Designing a minibinder against a DUF177 domain-containing protein

The target is a DUF177 domain-containing protein from Verrucomicrobiota, possibly a single domain of it: MRSTALISIVHSQYSIYINAMERLVIDLALLPEDGQLLEDELSAAIFDLPQNDAKPLGPLVFKLHVQRFGDELLLQGGLKAPFEFMCVRTLTPFRKTISLPEAAMALEIGTRGEIDATEALREEILLSFPAYPRCDEGDEPVKCEINPRYLAVDKPTTDDVDHPPATEGDSRWAALDELENSDKQP

The starting binder has 69 residues: GVVEAFSITYRGKKYYVLLVIEDGKPYADVGILRNSVPKWARLKVPGVNDSAKEYILENMERLIEEYLN

Co-folded model of the target and the binder:
């Protein structure tokens, strides 16, 4: 099987979605010293989720810069994949796209000339699943209320925010600060 | 453009370093992964040569405290 899914031409004029690739294999001999941007899709089959878990609705879309650092390969960039989750409060399905605009993964370079990054990308997406999916946090948010017809005594609050809030507002916008207190000058 | 890429270990943690020249000026981009999320900071360096590593190490405490924590 060819490891380097020749990506240089696939984004040509007719937008070839030659079925999303099954594996992302990086050929070290072809990797430039200043790295390479890889932009493509991995088949939803890579997720291989149990039935009754989230259901993939499309491929894992990635845009990753790949850079070698000695005996490691660092992949950085965006990962995105759509899923159908089951809301824990209403038990209704809803669509939510898992989007990681600033992910990074380090992979050890062994004795082989190729690195298969597929599992690393899969794991990053899965680690980002909401622990308590709620339909008010999906791609098209809806009010997340238990049907009042089934309430016995007390009504839930009108604001259904009893799931853990998404706290990953910490994009690593570590702004590349130029340190003005340069102690050495050219 | 990237002139060199390597890693350093500082106080038991691995940091990734890119020595770059942009607009004729030398920099070191120093990064660390926190739970698969990168944090990067840029340090002006005197040059993209062997002495850059020593300069980075001399400034590591400040980089960590101010930017990479």
């Amino acid at each position: 099987m060819r490891s380097t899914a020749l990506i240089s031409i696939v984004h040509s004029q007719y937008s070839i979605y030659i079925n999303a690739m099954e594996r992302l294999v990086i050929d070290l001999a072809l990797l430039p010293e200043d790295g390479q941007l890889l932009e493509d899709e991995l088949s939803a089959a890579i997720f291989d989720l149990p039935q009754n878990d989230a259901k993939p609705l499309g491929p894992l879309v990635f845009k990753l810069h790949v850079q070698r650092f000695g005996d490691e390969l660092l992949l950085q960039g965006g990962l995105k994949a759509p899923f159908e989750f089951m809301c824990v409060r209403t038990l209704t399905p809803f669509r939510k796209t898992i989007s990681l605009p600033e992910a990074a993964m380090a992979l050890e370079i062994g004795t082989r000339g190729e690195i298969d990054a597929t599992e690393a990308l899969r794991e990053e997406i899965l680690l980002s699943f909401p622990a308590y999916p709620r339909c008010d946090e999906g791609d098209e948010p809806v009010k997340c209320e238990i049907n009042p017809r089934y309430l016995a005594v007390d009504k839930p609050t009108t604001d259904d925010v009893d799931h853990p809030p998404a706290t990953e507002g910490d994009s690593r916008w570590a702004a590349l600060d130029e340190l003005e207190n340069s102690d050495k000058q050219p | 453009g990237v002139v060199e890429a390597f890693s350093i270990t500082y106080r038991g943690k691995k940091y990734y370093v890119l020595l770059v020249i942009e607009d004729g000026k030398p920099y070191a981009d120093v990064g660390i992964l926190r739970n698969s999320v990168p944090k990067w900071a840029r340090l002006k360096v005197p040059g993209v040569n062997d002495s850059a590593k020593e300069y980075i190490l001399e400034n590591m405490e400040r980089l960590i405290e101010e930017y990479l924590n």

The binder rests its strands against those of the target. Binder residues A5, Y16, L18 and W40 gather around target F69, while binder L33 and P38 lie against target A104. Binder K14 forms a salt bridge with target E72, and binder S36, in a loop, hydrogen-bonds to target A104 and E124. All structures and binding changes here are computed, not measured, and reflect how a structure prediction model rates each variant's interface.

1. Problem: Binder Y27, on strand 3, has no lasting target contact, and V37, on strand 4, grazes target E102. What does Y27L+V37Y do? Solution: The predicted effect is strongly negative, and the binder cannot be placed reliably. Either mutation might disturb its sheet, but their effects cannot be separated.

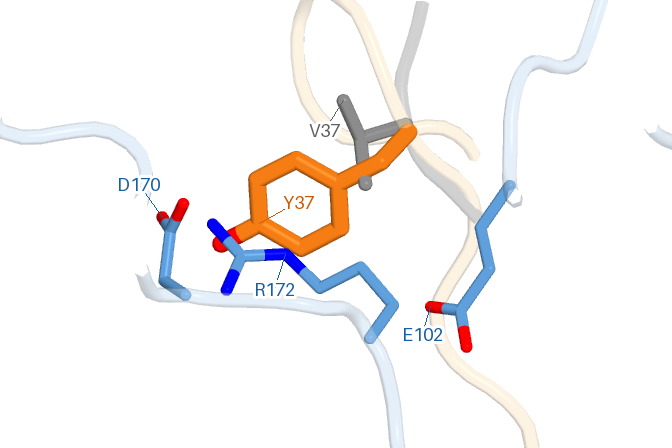
V37Y overlaid on the parent's pose near target E102, D170 and R172, with the old side chain gray, the new one orange and target residues blue. Throughout, dashed lines are the polar contacts of just the one model drawn; the discussion ignores those that don't recur across predictions.

2. Problem: Binder V2, on strand 1, rests against target D34, while R42, on strand 4, has no regular partner on the target. How does V2H+R42W fare? Solution: The predicted effect is sharply negative, with no dependable binding arrangement. Losing the valine contact or exposing a bulky tryptophan could be responsible.

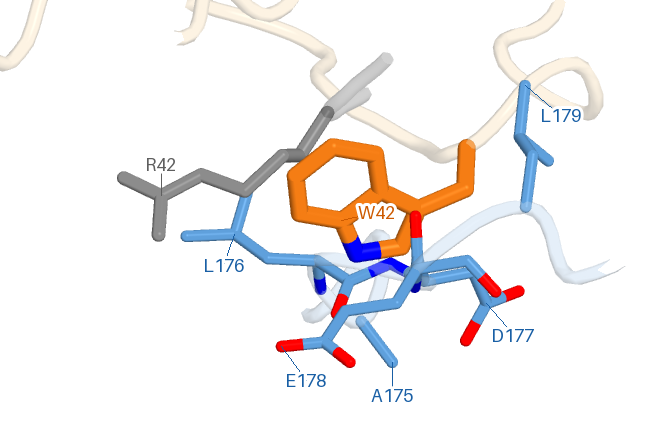
R42W overlaid on the parent's pose near target A175 to L179.

3. Problem: Binder L18, on strand 2, lies against target Q67 and F69, and binder V37 brushes target E102. What follows from L18P+V37K? Solution: A large negative effect is predicted, and the binder's placement becomes uncertain. Proline lacks a backbone amide hydrogen and plausibly disrupts this interface strand, though V37K may contribute.

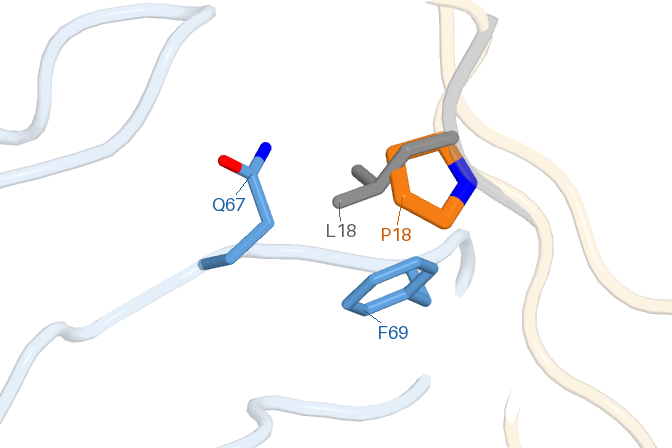
L18P overlaid on the parent's pose near target Q67 and F69.

4. Problem: Binder F6, on strand 1, skims target F69, and Y67, in the binder's helix, makes no consistent contact. What happens with F6D+Y67F? Solution: The prediction is strongly negative, without a settled complex. Trading an aromatic ring for aspartate, a poor strand former, may destabilize the binder, although neither mutation is tested alone.

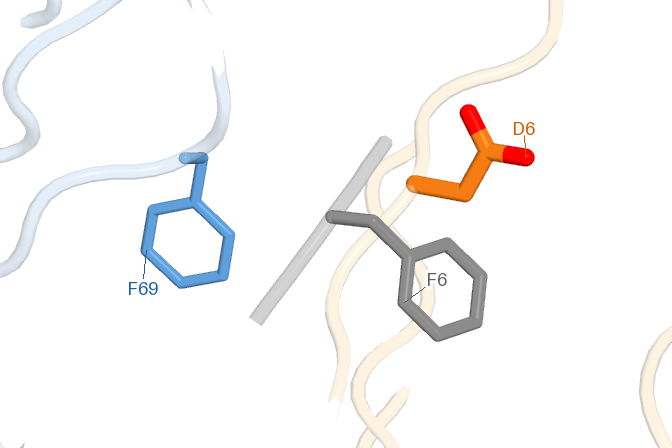
F6D overlaid on the parent's pose near target F69.

5. Problem: Neither N59 nor R62, both in the binder's helix, steadily touches the target. Does N59M+R62Y matter? Solution: Its predicted effect is heavily negative, and no reliable pose emerges. Interface contacts do not explain this; replacing two polar residues may affect the fold.

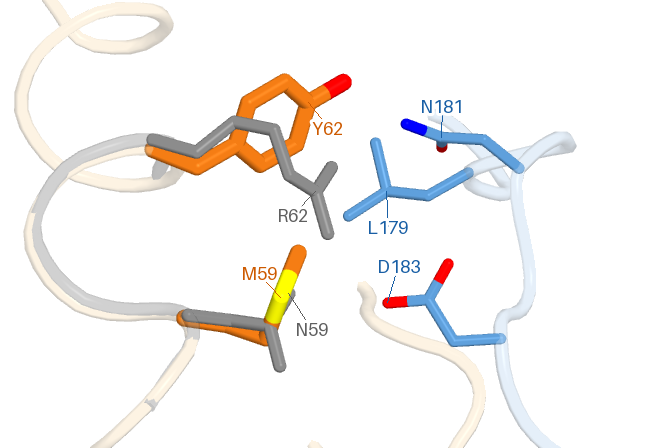
N59M+R62Y overlaid on the parent's pose near target L179, N181 and D183.

6. Problem: Binder Y16, on strand 2, presses on target F69 and L74 and hydrogen-bonds to E72, while binder R62 lacks a steady contact. What does Y16R+R62D bring? Solution: The predicted effect is strongly negative, leaving the docking uncertain. Arginine could pair with target E72 but probably replaces the ring's packing poorly. R62D may also weaken the helix.

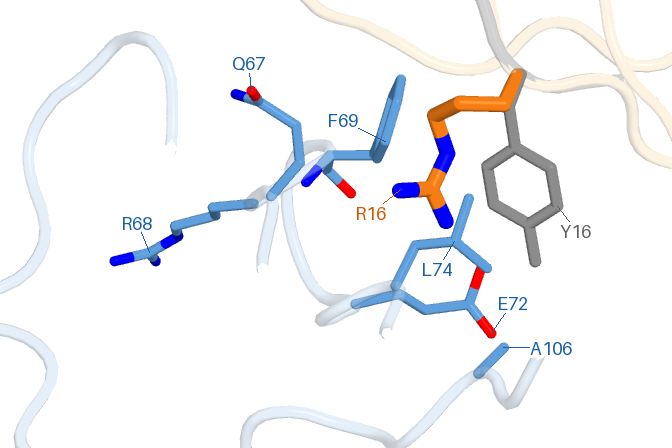
Y16R overlaid on the parent's pose near target F69, E72 and L74.

7. Problem: Binder L18 sets a nonpolar side chain against target Q67 and F69. How does L18Q compare? Solution: The predicted effect is positive, and this variant becomes the parent sequence. Q18 hydrogen-bonds to target Q67, suggesting that an amide suits this polar neighbor better than leucine does. The binder also shifts, adding a backbone hydrogen bond from its A5 to target E33 and a salt bridge from its K14 to target D71.

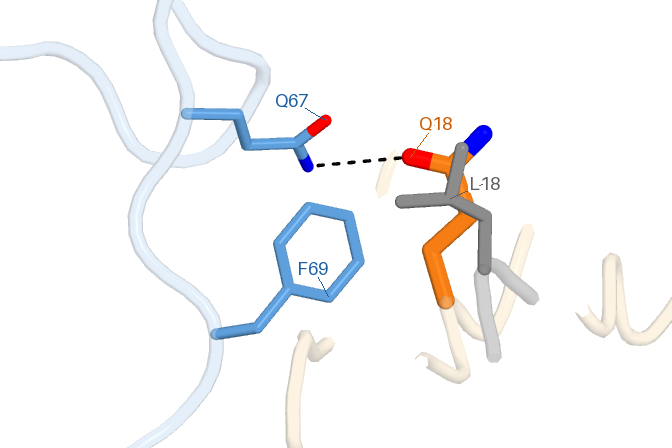
L18Q with target Q67 and F69.

8. Problem: Binder A5, on strand 1, contacts target E33 and F69, and binder Y16 engages target F69, E72 and L74. What results from A5E+Y16D? Solution: The model predicts a large negative effect and cannot position the binder with confidence. Two new carboxylates probably suit neither the hydrophobic patch nor its acidic neighbors.

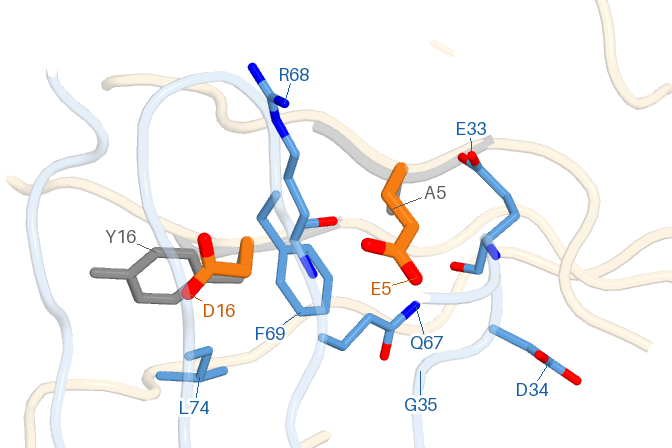
A5E+Y16D overlaid on the parent's pose near target E33, D34, F69 and L74.

9. Problem: Binder S7, on strand 1, lightly touches target F69 and D71. What does S7P do? Solution: The predicted effect is strongly negative, with no trustworthy pose. Since serine makes so little contact, proline's distortion of the strand is the likelier cause.

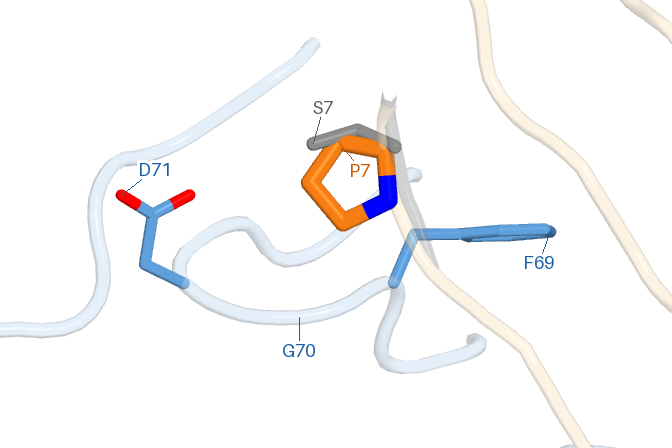
S7P overlaid on the parent's pose near target F69, G70 and D71.

10. Problem: Binder F6 grazes target F69 and G70, and binder L33, on strand 3, leans on target L74 and A104. How does F6W+L33F fare? Solution: The predicted effect is about neutral, so the parent sequence stays. W6 remains peripheral, while F33 also reaches target M105 and A106. The binder shifts: its A5 trades the hydrogen bond to target E33 for one to G70, its Q18 and P38 gain packing, and its K14 loses target D71. Gains and losses may cancel.

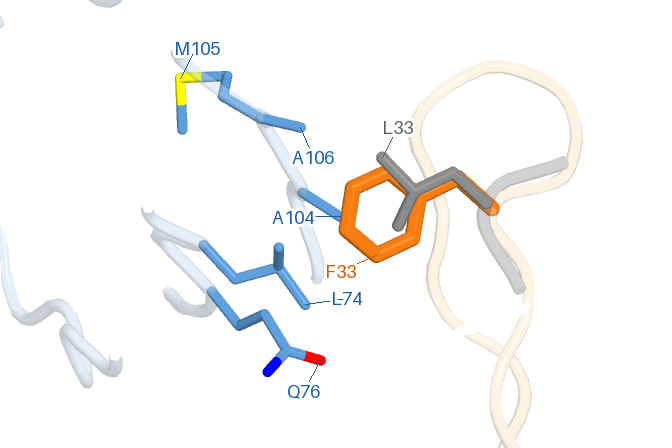
L33F with target L74, Q76, A104, M105 and A106.

11. Problem: Binder E4, on strand 1, brushes target E33, and binder P38, on strand 4, sits against target A104. What comes of E4K+P38M? Solution: The predicted effect is strongly positive, and both mutations join L18Q in the parent sequence. M38 spans target L74, Q76 and A104, while binder Y16 and L33 give up L74. K4 still only brushes target E33. Flexible methionine probably fills the surface better, and lysine may ease charge repulsion, but neither can be credited alone.

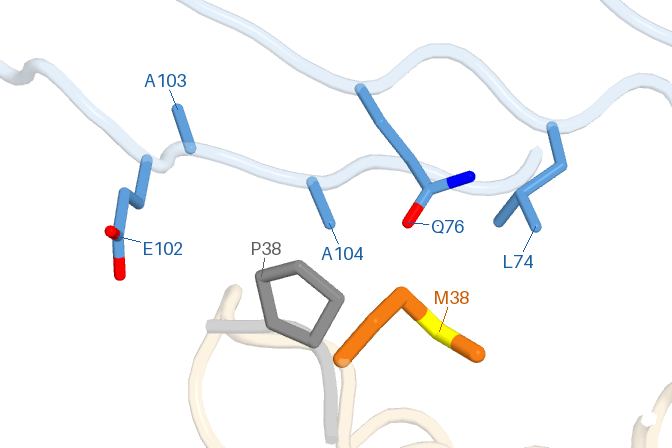
P38M with target L74, Q76 and E102 to A104.

12. Problem: Binder V2 now rests on target E33 and D34, and binder F6 skims target F69 and G70. What does V2I+F6W change? Solution: A negative effect is predicted, and the pair is dropped. I2 keeps only target D34, and binder A5 loses its bond to target E33, although binder Q18 gains target F69. A looser hold on the E33 loop may be the cost, with either mutation responsible.

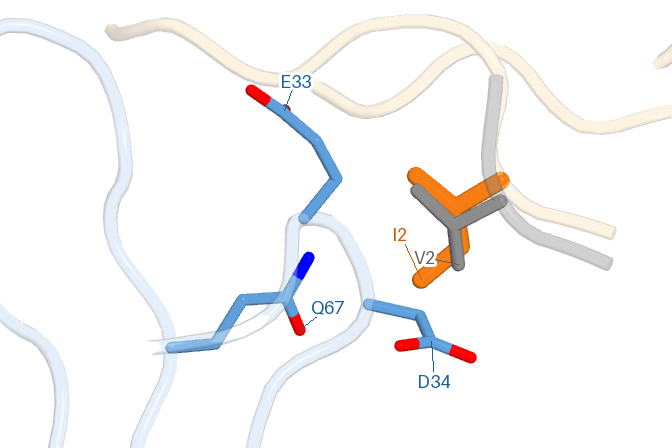
V2I with target E33, D34 and Q67.

13. Problem: Binder V20, on strand 2, has no persistent target contact. What about V20I? Solution: The prediction is essentially unchanged, and the parent sequence stands. I20 also stays out of the interface, and its extra carbon seems tolerated.

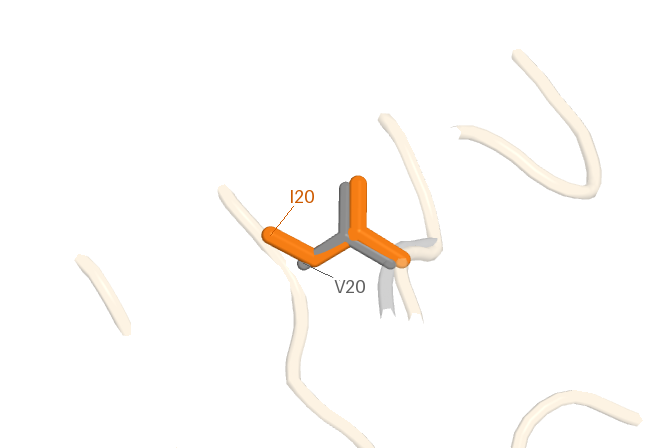
V20I, with no target residue close enough to draw.

14. Problem: Binder S7 grazes target F69 and D71, while binder M38 covers target L74, Q76 and A104. How does S7I+M38L compare? Solution: The predicted effect is roughly neutral, and neither mutation is kept. I7 meets target F69 and E72, and binder Y16 regains target L74. However, binder L38, K14 and W40 lose, respectively, contact with target A104, the salt bridge to D71 and packing against Q76. These changes plausibly offset one another.

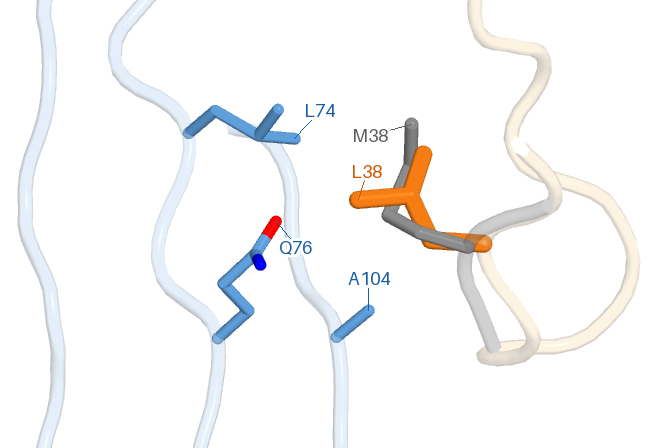
M38L with target L74, Q76 and A104.

15. Problem: On strand 1, binder V3 just reaches target E33, and binder F6 brushes target F69 and G70. What follows from V3H+F6I? Solution: The predicted effect is strongly negative, so the parent sequence is retained. Both new side chains remain marginal contacts. The binder's V2 and A5 lose target E33 and its K14 loses D71, despite new contacts with target G70 and F69. Trial 10 tolerates a similar exchange, so contacts alone do not explain the size of the drop.

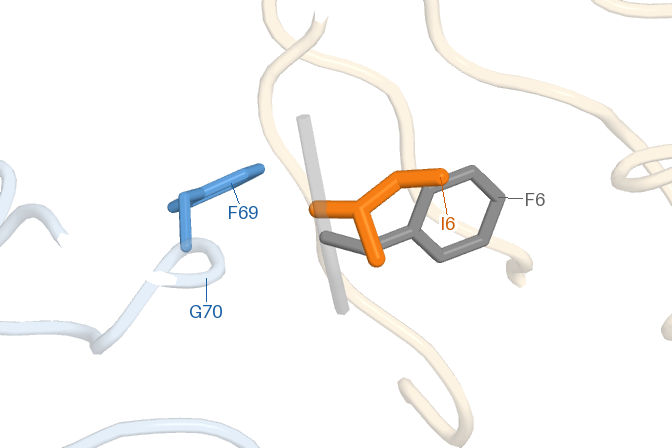
F6I with target F69 and G70.

The best design carries E4K+L18Q+P38M, with a confidently modelled interface and a strongly positive predicted effect relative to the start: GVVKAFSITYRGKKYYVQLVIEDGKPYADVGILRNSVMKWARLKVPGVNDSAKEYILENMERLIEEYLN

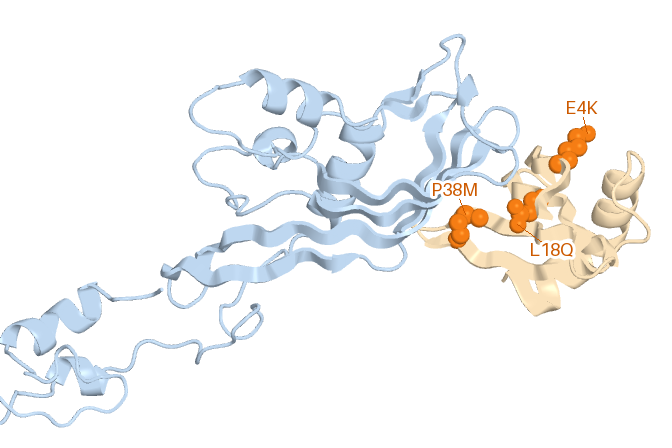
The final complex, with the target pale blue, the binder pale orange and the side chains changed by E4K+L18Q+P38M as orange spheres.

The predictions favor a binder that covers target F69, L74 and A104 with nonpolar surface: small A5, aromatic Y16 and W40, and hydrophobic side chains at 33 and 38. Leucine and methionine fill those last two positions, with F33 and L38 each tolerated in a paired trial. Around this patch, the favored design supplies polar partners: binder Q18 for target Q67, binder K14 for target D71 and E72, binder W40 for target Q76, and binder S36 for target E124 and the A104 backbone. Near acidic target E33 and D34, it keeps V2 and carries K4, whose separate value is untested.

The predictions disfavor proline at binder position 7 and probably at 18. Paired trials also caution against charged replacements for A5 or Y16, removing the aromatic ring at 6, and assuming that residues with little target contact are free to change.